Redesigning a Minibinder for a Periplasmic Heavy Metal Sensor

The target is a periplasmic heavy metal sensor from Burkholderiales, possibly just one domain of it. Its site is mostly helical, with some loop residues, and mixes arginines and histidines with nonpolar side chains. All structures and binding effects here are computed estimates that no experiment has checked.

Target sequence: MNSDSLIPRGLRGVILGTAIALAGGASLTAWAVPEGAPARPAAHGGPHGGPGLVWGASPRQLERLLDSVKATDAQRSQIRQIAQAAAADLKAQREAGRDLREQQARLFTQPTVDAQAVEALRQQMVAQHDQASRRMSQALLDASRVLTVEQRVQLAERMKARHERMERHHRAPPPEPKG

Starting binder, 94 residues: SEEEEKFEKFEDILDFYDDNFDNEEIDIRKSLKKLLKKLDFTVEEAISVLKKQIDELKYFSQFLAFFLFMQYNLKLFKELLYKLKKIKEDEDDD

Here is the predicted structure of the unmutated complex.
């Protein structure tokens, strides 16, 4: 029963990890996530049609960055697969975090606010934030192993150049009309 | 699906803005209006999709604030949203 052993280990490891206390303070910012604003998890449709971002970029932006460092077709295919899997997992983790925030709202609207329930929920919220952070880090590590060190350095240089271009734009006077 | 189609139209809008936000040779808002019409994509639909992406970007940037491309897109998306809202205001005034 190969699927049995894979599923319990993976799910149990993640669940046990998320039971760890919400100690990082990052759960205090969970209130910043707009409820219902995110679309459903990307259906992982066609190569152009994903409804969400990957690592803070659209799929087309990602392809253009990979082109700029001369990624091979195999490297691009592997990175797309890594990105799609991470997006699905992070979407589900964001939905779980929203559910925890809804539970918090319910606790604080009761006639008596149950202090033990509040602390238990705080712990779950920190664990959920930590799980999402770990998933993002793992996806970035997986992607980094696909690229050569030279490609990674070039990518960092291009990202820095894009940032500087945007910074110059924000410092520049308003653009003159055409012409 | 319908959501996938709207996202592709959004990516067309985003590509245009990413390429041209600092191009002093063109009228950005006029070009965005033309592109929206060409795509059969209303400014309201574009704003709706863009707001969802800004919210998603803000959520995940809390975990990856040190990644420069996430910061770049947050600025780019907010600027594009401002431009689209101006186009919508012009349409409402007419």
């Amino acid at each position: 029963m190969n699927s049995d052993s894979l599923i319990p280990r993976g799910l149990r490891g993640v669940i046990l990890g998320t039971a760890i206390a919400l100690a990082g303070g990052a759960s205090l910012t969970a209130w910043a996530v707009p409820e219902g604003a995110p679309a459903r998890p990307a259906a992982h449709g066609g190569p152009h049609g994903g409804p969400g971002l990957v690592w803070g970029a659209s799929p087309r932006q990602l392809e253009r960055l990979l082109d700029s460092v001369k990624a091979t077709d195999a490297q691009r295919s592997q990175i797309r697969q890594i990105a799609q899997a991470a997006a699905a997992d992070l979407k589900a983790q964001r939905e779980a975090g929203r559910d925890l925030r809804e539970q918090q709202a319910r606790l604080f609207t009761q006639p008596t606010v149950d202090a033990q329930a509040v602390e238990a929920l705080r712990q779950q919220m920190v664990a959920q934030h930590d799980q999402a952070s770990r998933r993002m880090s793992q996806a970035l590590l997986d992607a980094s192993r696909v690229l050569t060190v030279e490609q990674r350095v070039q990518l960092a240089e291009r990202m820095k150049a894009r940032h500087e271009r945007m910074e110059r734009h924000h410092r520049a006077p308003p653009p003159e009309p055409k012409g | 699906s319908e959501e996938e189609e709207k996202f592709e139209k959004f990516e067309d809008i985003l590509d245009f803005y990413d390429d041209n936000f600092d191009n002093e040779e063109i009228d950005i808002r006029k070009s965005l209006k033309k592109l929206l019409k060409k795509l059969d994509f209303t400014v309201e639909e574009a704003i709706s999709v863009l707001k969802k992406q800004i919210d998603e970007l803000k959520y995940f940037s809390q975990f990856l604030a040190f990644f420069l491309f996430m910061q770049y897109n947050l600025k780019l998306f907010k600027e594009l949203l401002y431009k689209l809202k101006k186009i919508k205001e012009d349409e409402d005034d007419d």

Each step edits the baseline, the best design so far. Edited residues belong to the binder, and the partners they contact belong to the target.

Step 1. Problem: Gln62 hydrogen-bonds to Thr29, while loop residues Ile26 and Phe67 have no lasting partners. What does I26L+Q62L+F67D do? Solution: Predicted binding is much weaker, so the start remains the baseline. No reliable pose emerges. Leucine cannot form that hydrogen bond, but any of the edits could be responsible.

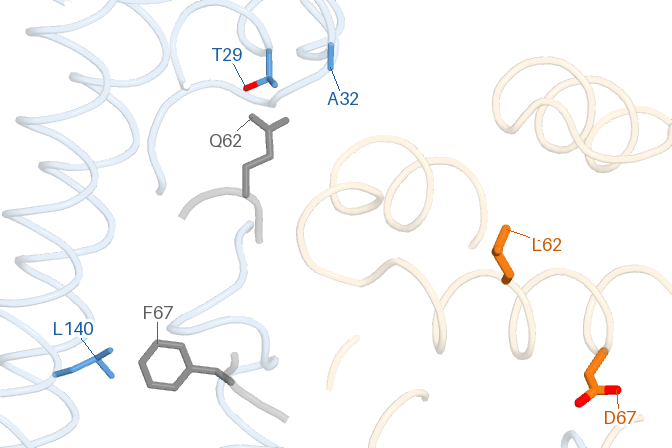
Q62L and F67D overlaid on the earlier pose near target Thr29, Ala32 and Leu140, with old side chains gray, new ones orange and target residues blue. These views use one predicted model apiece and draw its polar contacts as dashes; the text goes by what most predictions agree on, which may be fewer bonds.

Step 2. Problem: Asp55's backbone hydrogen-bonds to Arg94, Met70 lies against Trp55 and Gly56, and Asn73 hydrogen-bonds to Gln61 and the Gly56 backbone. How does D55I+M70I+N73L fare? Solution: It is far inferior by the score and is dropped. The binder's placement is uncertain. Losing Asn73's amide, which bridges two partners, is one plausible cause.

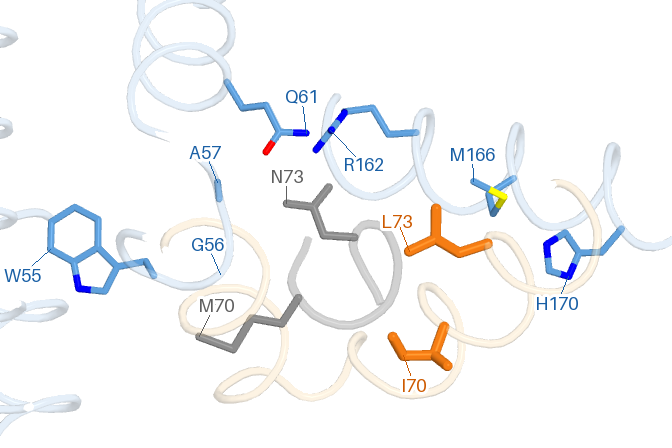
N73L and M70I overlaid on the earlier pose near target Trp55, Gly56 and Gln61.

Step 3. Problem: Asp27 lacks a stable partner. Gln53 and Glu56 graze Gly52 and Leu53, and Glu56 also brushes Arg94. What follows from D27N+Q53E+E56M? Solution: Predicted binding weakens sharply, and the baseline stays. In a shifted pose, Glu53 rests on Leu53 and Met56 on Arg94. These closer contacts do not explain the decline.

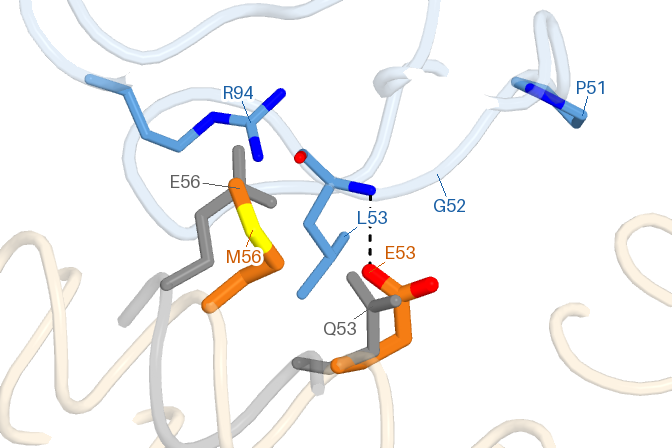
Q53E and E56M with target Gly52, Leu53 and Arg94.

Step 4. Problem: In helix 1, Asp15 forms salt bridges with Arg60 and Arg64. Asp18 pairs with Arg162 and hydrogen-bonds to Gln61 and Arg165, while Asp94 has no regular contact. What does D15E+D18E+D94E change? Solution: Predicted binding is stronger, and this becomes the baseline. Glu15 keeps both bridges and adds packing against Arg64. Glu18 keeps the hydrogen bonds but loses Arg162. As the pose moves, binder Glu8 takes over Glu11's bridge to target Arg60. Longer acids may fit these arginines better, though no edit is isolated.

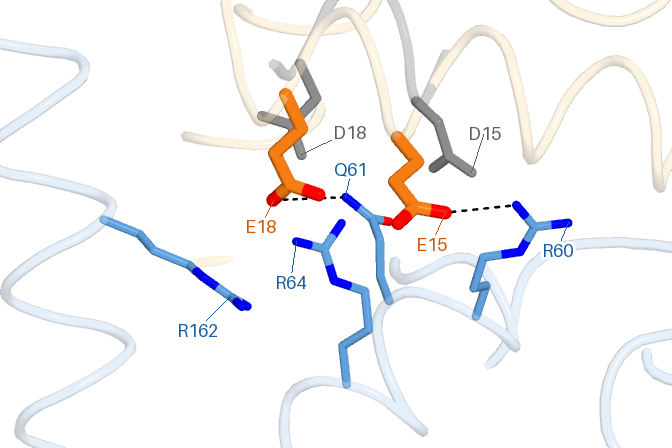
D18E and D15E with target Arg60, Gln61, Arg64 and Arg162.

Step 5. Problem: In this baseline, Leu64 has no steady partner, Phe67 leans on Leu140, and Phe77 on Leu53. How does L64M+F67G+F77Q compare? Solution: It is superior by the score, and all three edits carry forward. Met64 reaches Met136, Gly67 loses contact, and Gln77 only skims Gln61. Binder Phe60 gains target Leu53 and Val54, while Glu15 loses its bridge to Arg64. Removing two rings and adding a flexible glycine may let the binder settle differently.

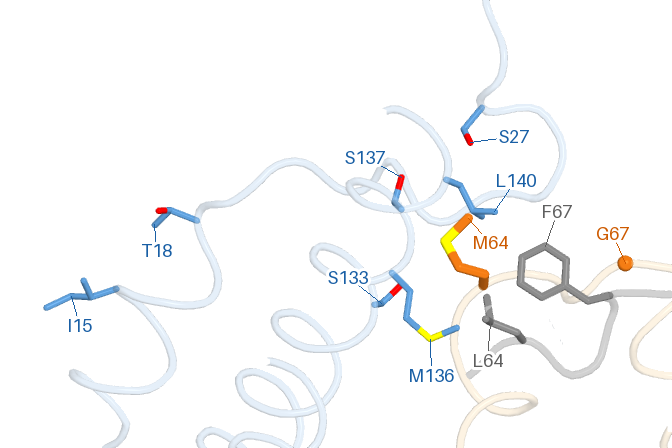
L64M and F67G with target Ser133, Met136 and Leu140.

Step 6. Problem: Leu14 sits against Gln61, Tyr59 against Arg94, and Met64 against Met136. What happens with L14Q+Y59E+M64T? Solution: The variant is rejected, with much weaker predicted binding. Gln14 adds a hydrogen bond to Ser58 and Glu59 a salt bridge to Arg94, but Thr64 loses contact, and binder Phe60 leaves target Val54 and Leu90. The polar gains may not repay the lost nonpolar packing.

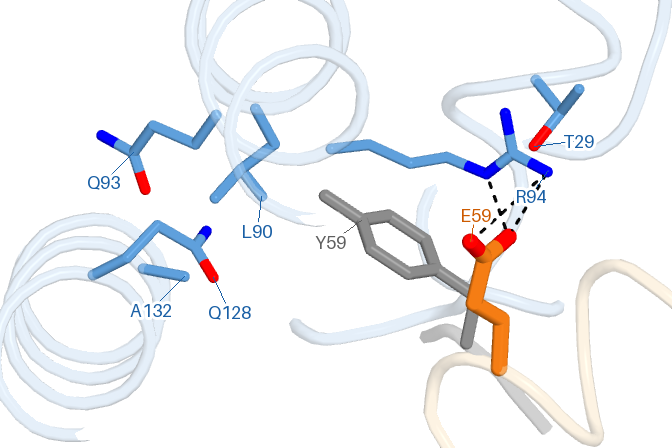
Y59E with target Leu90, Gln93 and Arg94.

Step 7. Problem: In helix 4, Phe69 touches Gly56, Ala57, Gln61, Leu65 and Met159, Met70 touches Gly56, and Glu79 hydrogen-bonds to His169 and His170. Where does F69L+M70F+E79D land? Solution: About level by the score, so the baseline holds. Leu69 retains Gly56, Leu65 and Met159, Phe70 adds Val54 and Trp55, and Asp79 keeps only His170. Both nonpolar positions seem adaptable, unless gains and losses cancel.

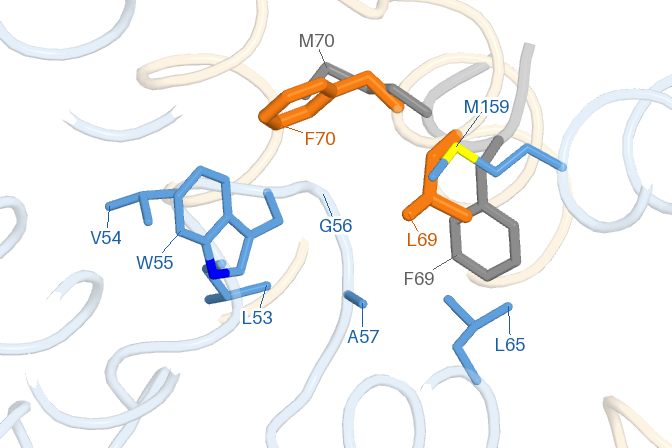
F69L and M70F with target Val54, Trp55, Gly56, Leu65 and Met159.

Step 8. Problem: Glu15 pairs with Arg60 and rests on Arg64, and Gln62's backbone hydrogen-bonds to His129. Phe63 covers His129, Ala132, Ser133 and Met136. What comes of E15W+Q62Y+F63K? Solution: Predicted binding is weaker, and the edits are discarded. Trp15 lies along both arginines, and Tyr62 hardly reaches His129. Lys63 hydrogen-bonds to Gln128 but keeps only His129 from the old patch, which probably suits a broad ring better than a charged chain.

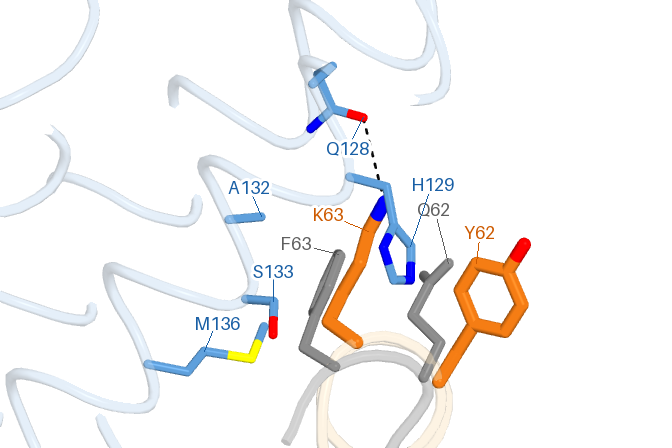
F63K and Q62Y with target Gln128, His129, Ala132, Ser133 and Met136.

Step 9. Problem: Glu15 contacts Arg60 and Arg64, Gln53 touches Leu53, and Leu57 touches Leu53 and Gly56. What is the effect of E15W+Q53E+L57I? Solution: Predicted binding is essentially unchanged, as is the baseline. Trp15 again lines the arginines, Glu53 hydrogen-bonds to the Gly49 backbone, and Ile57 loses contact. Tryptophan seems tolerable here, pointing to position 62 or 63 for step 8's loss.

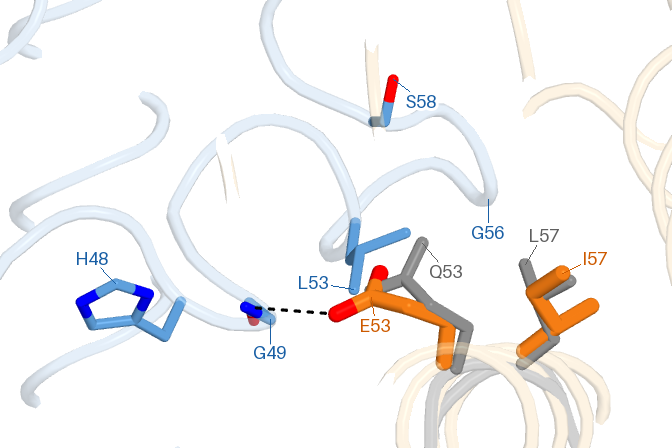
Q53E and L57I with target Gly49, Leu53 and Gly56.

Step 10. Problem: Asp12 forms a salt bridge with Arg60, while Gln53 and Glu56 both meet Leu53. How does D12Y+Q53N+E56K perform? Solution: Far inferior by the score, it is set aside. No trustworthy pose is found. Removing two acids and adding a lysine may be costly against an arginine-rich site.

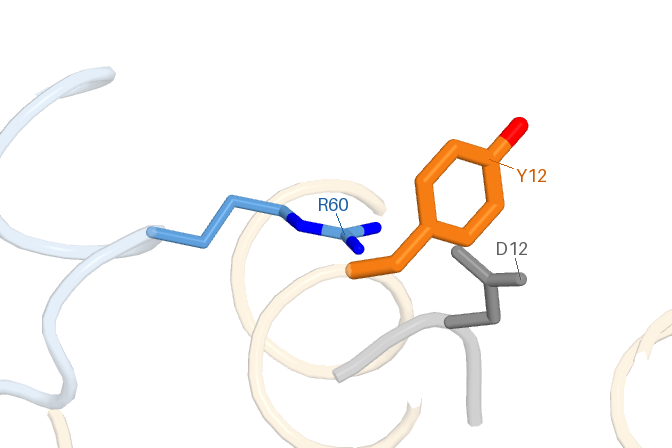
D12Y overlaid on the earlier pose beside target Arg60.

Step 11. Problem: Glu15 pairs with Arg60, Tyr59 lies on Arg94, and Phe69 nestles by Leu65 and Met159. What does E15S+Y59D+F69H yield? Solution: Weaker predicted binding leaves the baseline in place. Ser15 hydrogen-bonds to Arg60, Asp59 bridges to Arg94, and His69 hydrogen-bonds to Arg162 and the Gly56 backbone. However, binder Phe63 slips off target Ser133 and Met136. As in step 6, the new polar bonds may not offset lost packing.

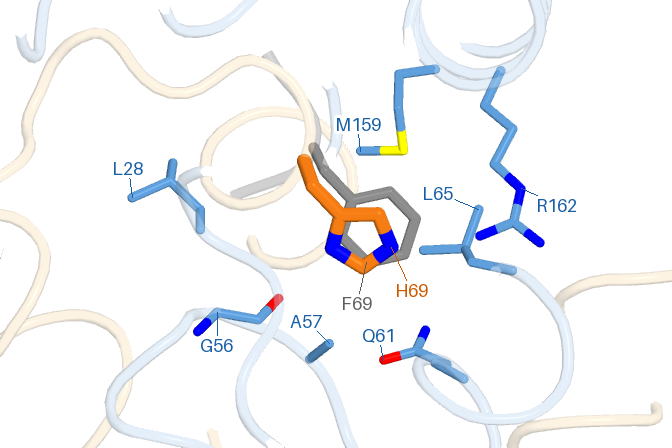
F69H near target Gly56, Leu65, Met159 and Arg162, with the old binder overlaid on the new pose.

Step 12. Problem: Glu11 hydrogen-bonds to Ser58 and the Arg60 backbone, Asp55 grazes Arg94, and Met64 touches Met136. How does E11W+D55E+M64N turn out? Solution: The score hardly moves, and the baseline is kept. Trp11 spreads over Gly49, Ser58, Pro59 and Arg60, perhaps compensating for the lost bonds. Glu55 remains marginal, and Asn64 hydrogen-bonds to the Trp55 backbone. Methionine thus seems replaceable at position 64.

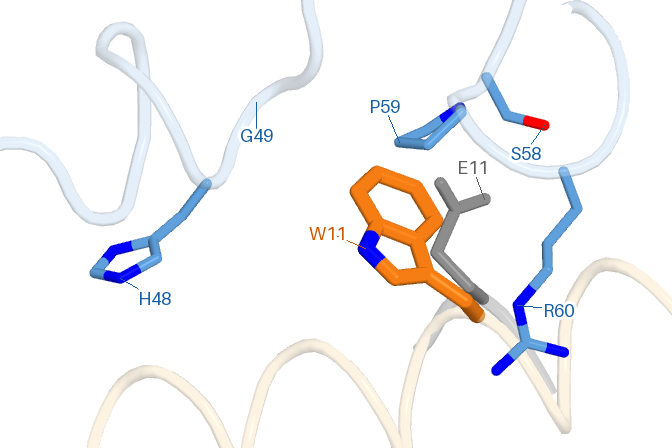
E11W with target Gly49, Ser58, Pro59 and Arg60.

Step 13. Problem: Glu4 has no consistent partner, Glu15 meets Arg60 and Arg64, and Gln53 meets Leu53. What results from E4Y+E15D+Q53I? Solution: The edits are dropped, as predicted binding is far weaker. Tyr4 finds no partner, and Asp15 bridges both arginines. Ile53 moves to Trp31, while binder Glu56 and Leu57 leave target Leu53. This displacement of helix 3 is a possible cause.

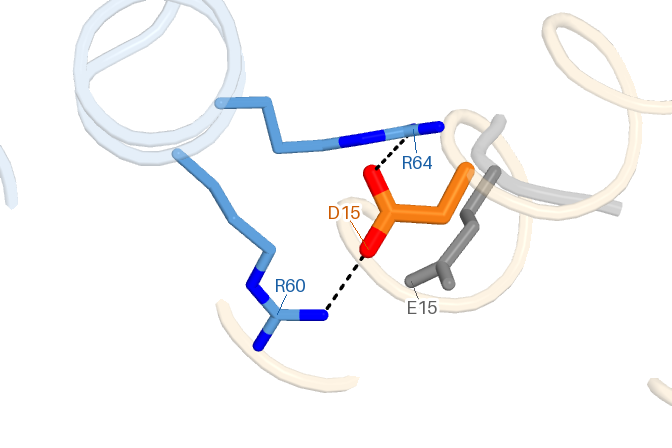
E15D with target Arg60 and Arg64.

Step 14. Problem: Glu4 is unengaged, Glu15 pairs with Arg60, and Phe63 spans the patch from His129 to Met136. How does E4T+E15W+F63S compare? Solution: It is inferior by the score and is not kept. Thr4 brushes Ala43, Trp15 lies on Arg60 and Arg64, and little Ser63 scarcely reaches the patch. Given step 9, the missing phenylalanine ring is the likeliest cause.

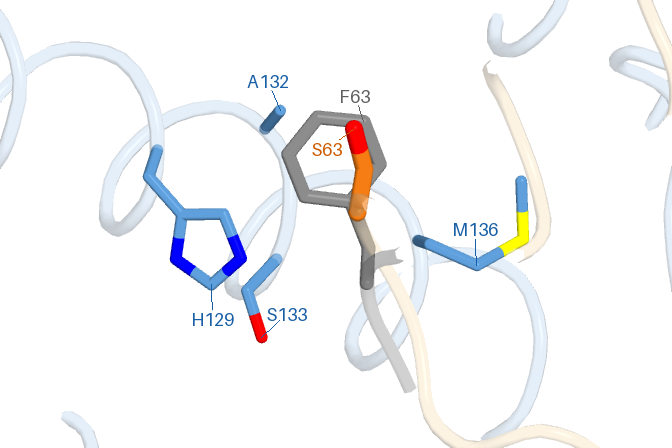
F63S with target His129, Ala132, Ser133 and Met136.

Step 15. Problem: Glu3 grazes His48, Asp19 pairs with Arg64 and hydrogen-bonds through its backbone to Arg165, and Phe21 covers Arg165, Met166 and His169. What does E3L+D19W+F21Q do? Solution: Predicted binding weakens, and the baseline stands. Leu3 gains Pro47, but Trp19 and Gln21 keep only glancing contacts. Losing the salt bridge, the aromatic packing or both could account for this.

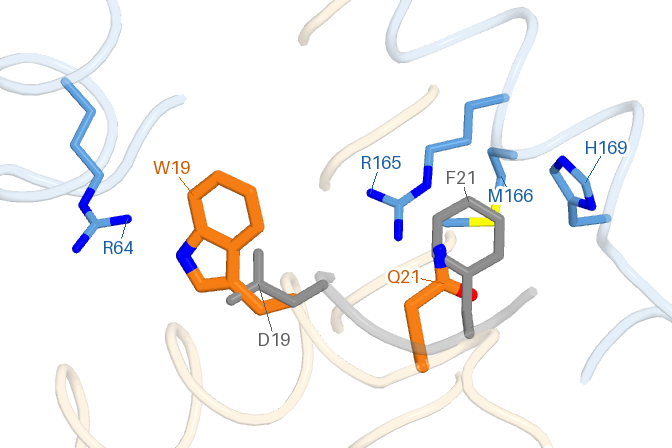
D19W and F21Q with target Arg64, Arg165, Met166 and His169.

The best design comes from step 5 and carries D15E+D18E+L64M+F67G+F77Q+D94E. Its predicted binding is much stronger than the start's, and its interface is modeled with confidence.

Final sequence: SEEEEKFEKFEDILEFYEDNFDNEEIDIRKSLKKLLKKLDFTVEEAISVLKKQIDELKYFSQFMAFGLFMQYNLKLQKELLYKLKKIKEDEDDE

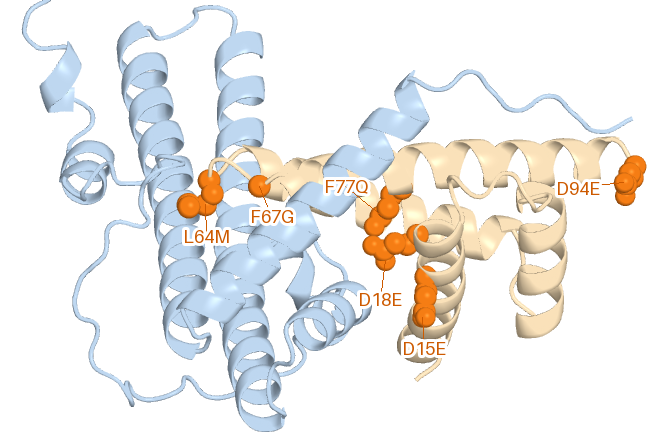
The final complex, target pale blue and binder pale orange, with side chains that differ from the start as orange spheres.

Because edits always came in groups, advice on single positions is inference. The predictions favor an acidic helix 1, with binder Glu8, Asp12, Glu15, Glu18, Asp19 and Asp22 facing target Arg60, Arg64 and Arg165, although tryptophan appears tolerable at 11 or 15. They also favor large nonpolar side chains: binder Phe63 on target His129 to Met136, Phe60 among Leu53, Val54, Leu90 and Met136, Phe21 by Met166, and phenylalanine or leucine at 69 against Leu65 and Met159. Binder Asn73 supplies an amide for target Gly56 and Gln61, whereas rings at binder positions 67 and 77 seem unnecessary. The predictions argue against polar replacements for binder Phe21, Phe63 or Phe69, acids in place of Tyr59, and changes that remove Glu56 or pull helix 3 off target Leu53.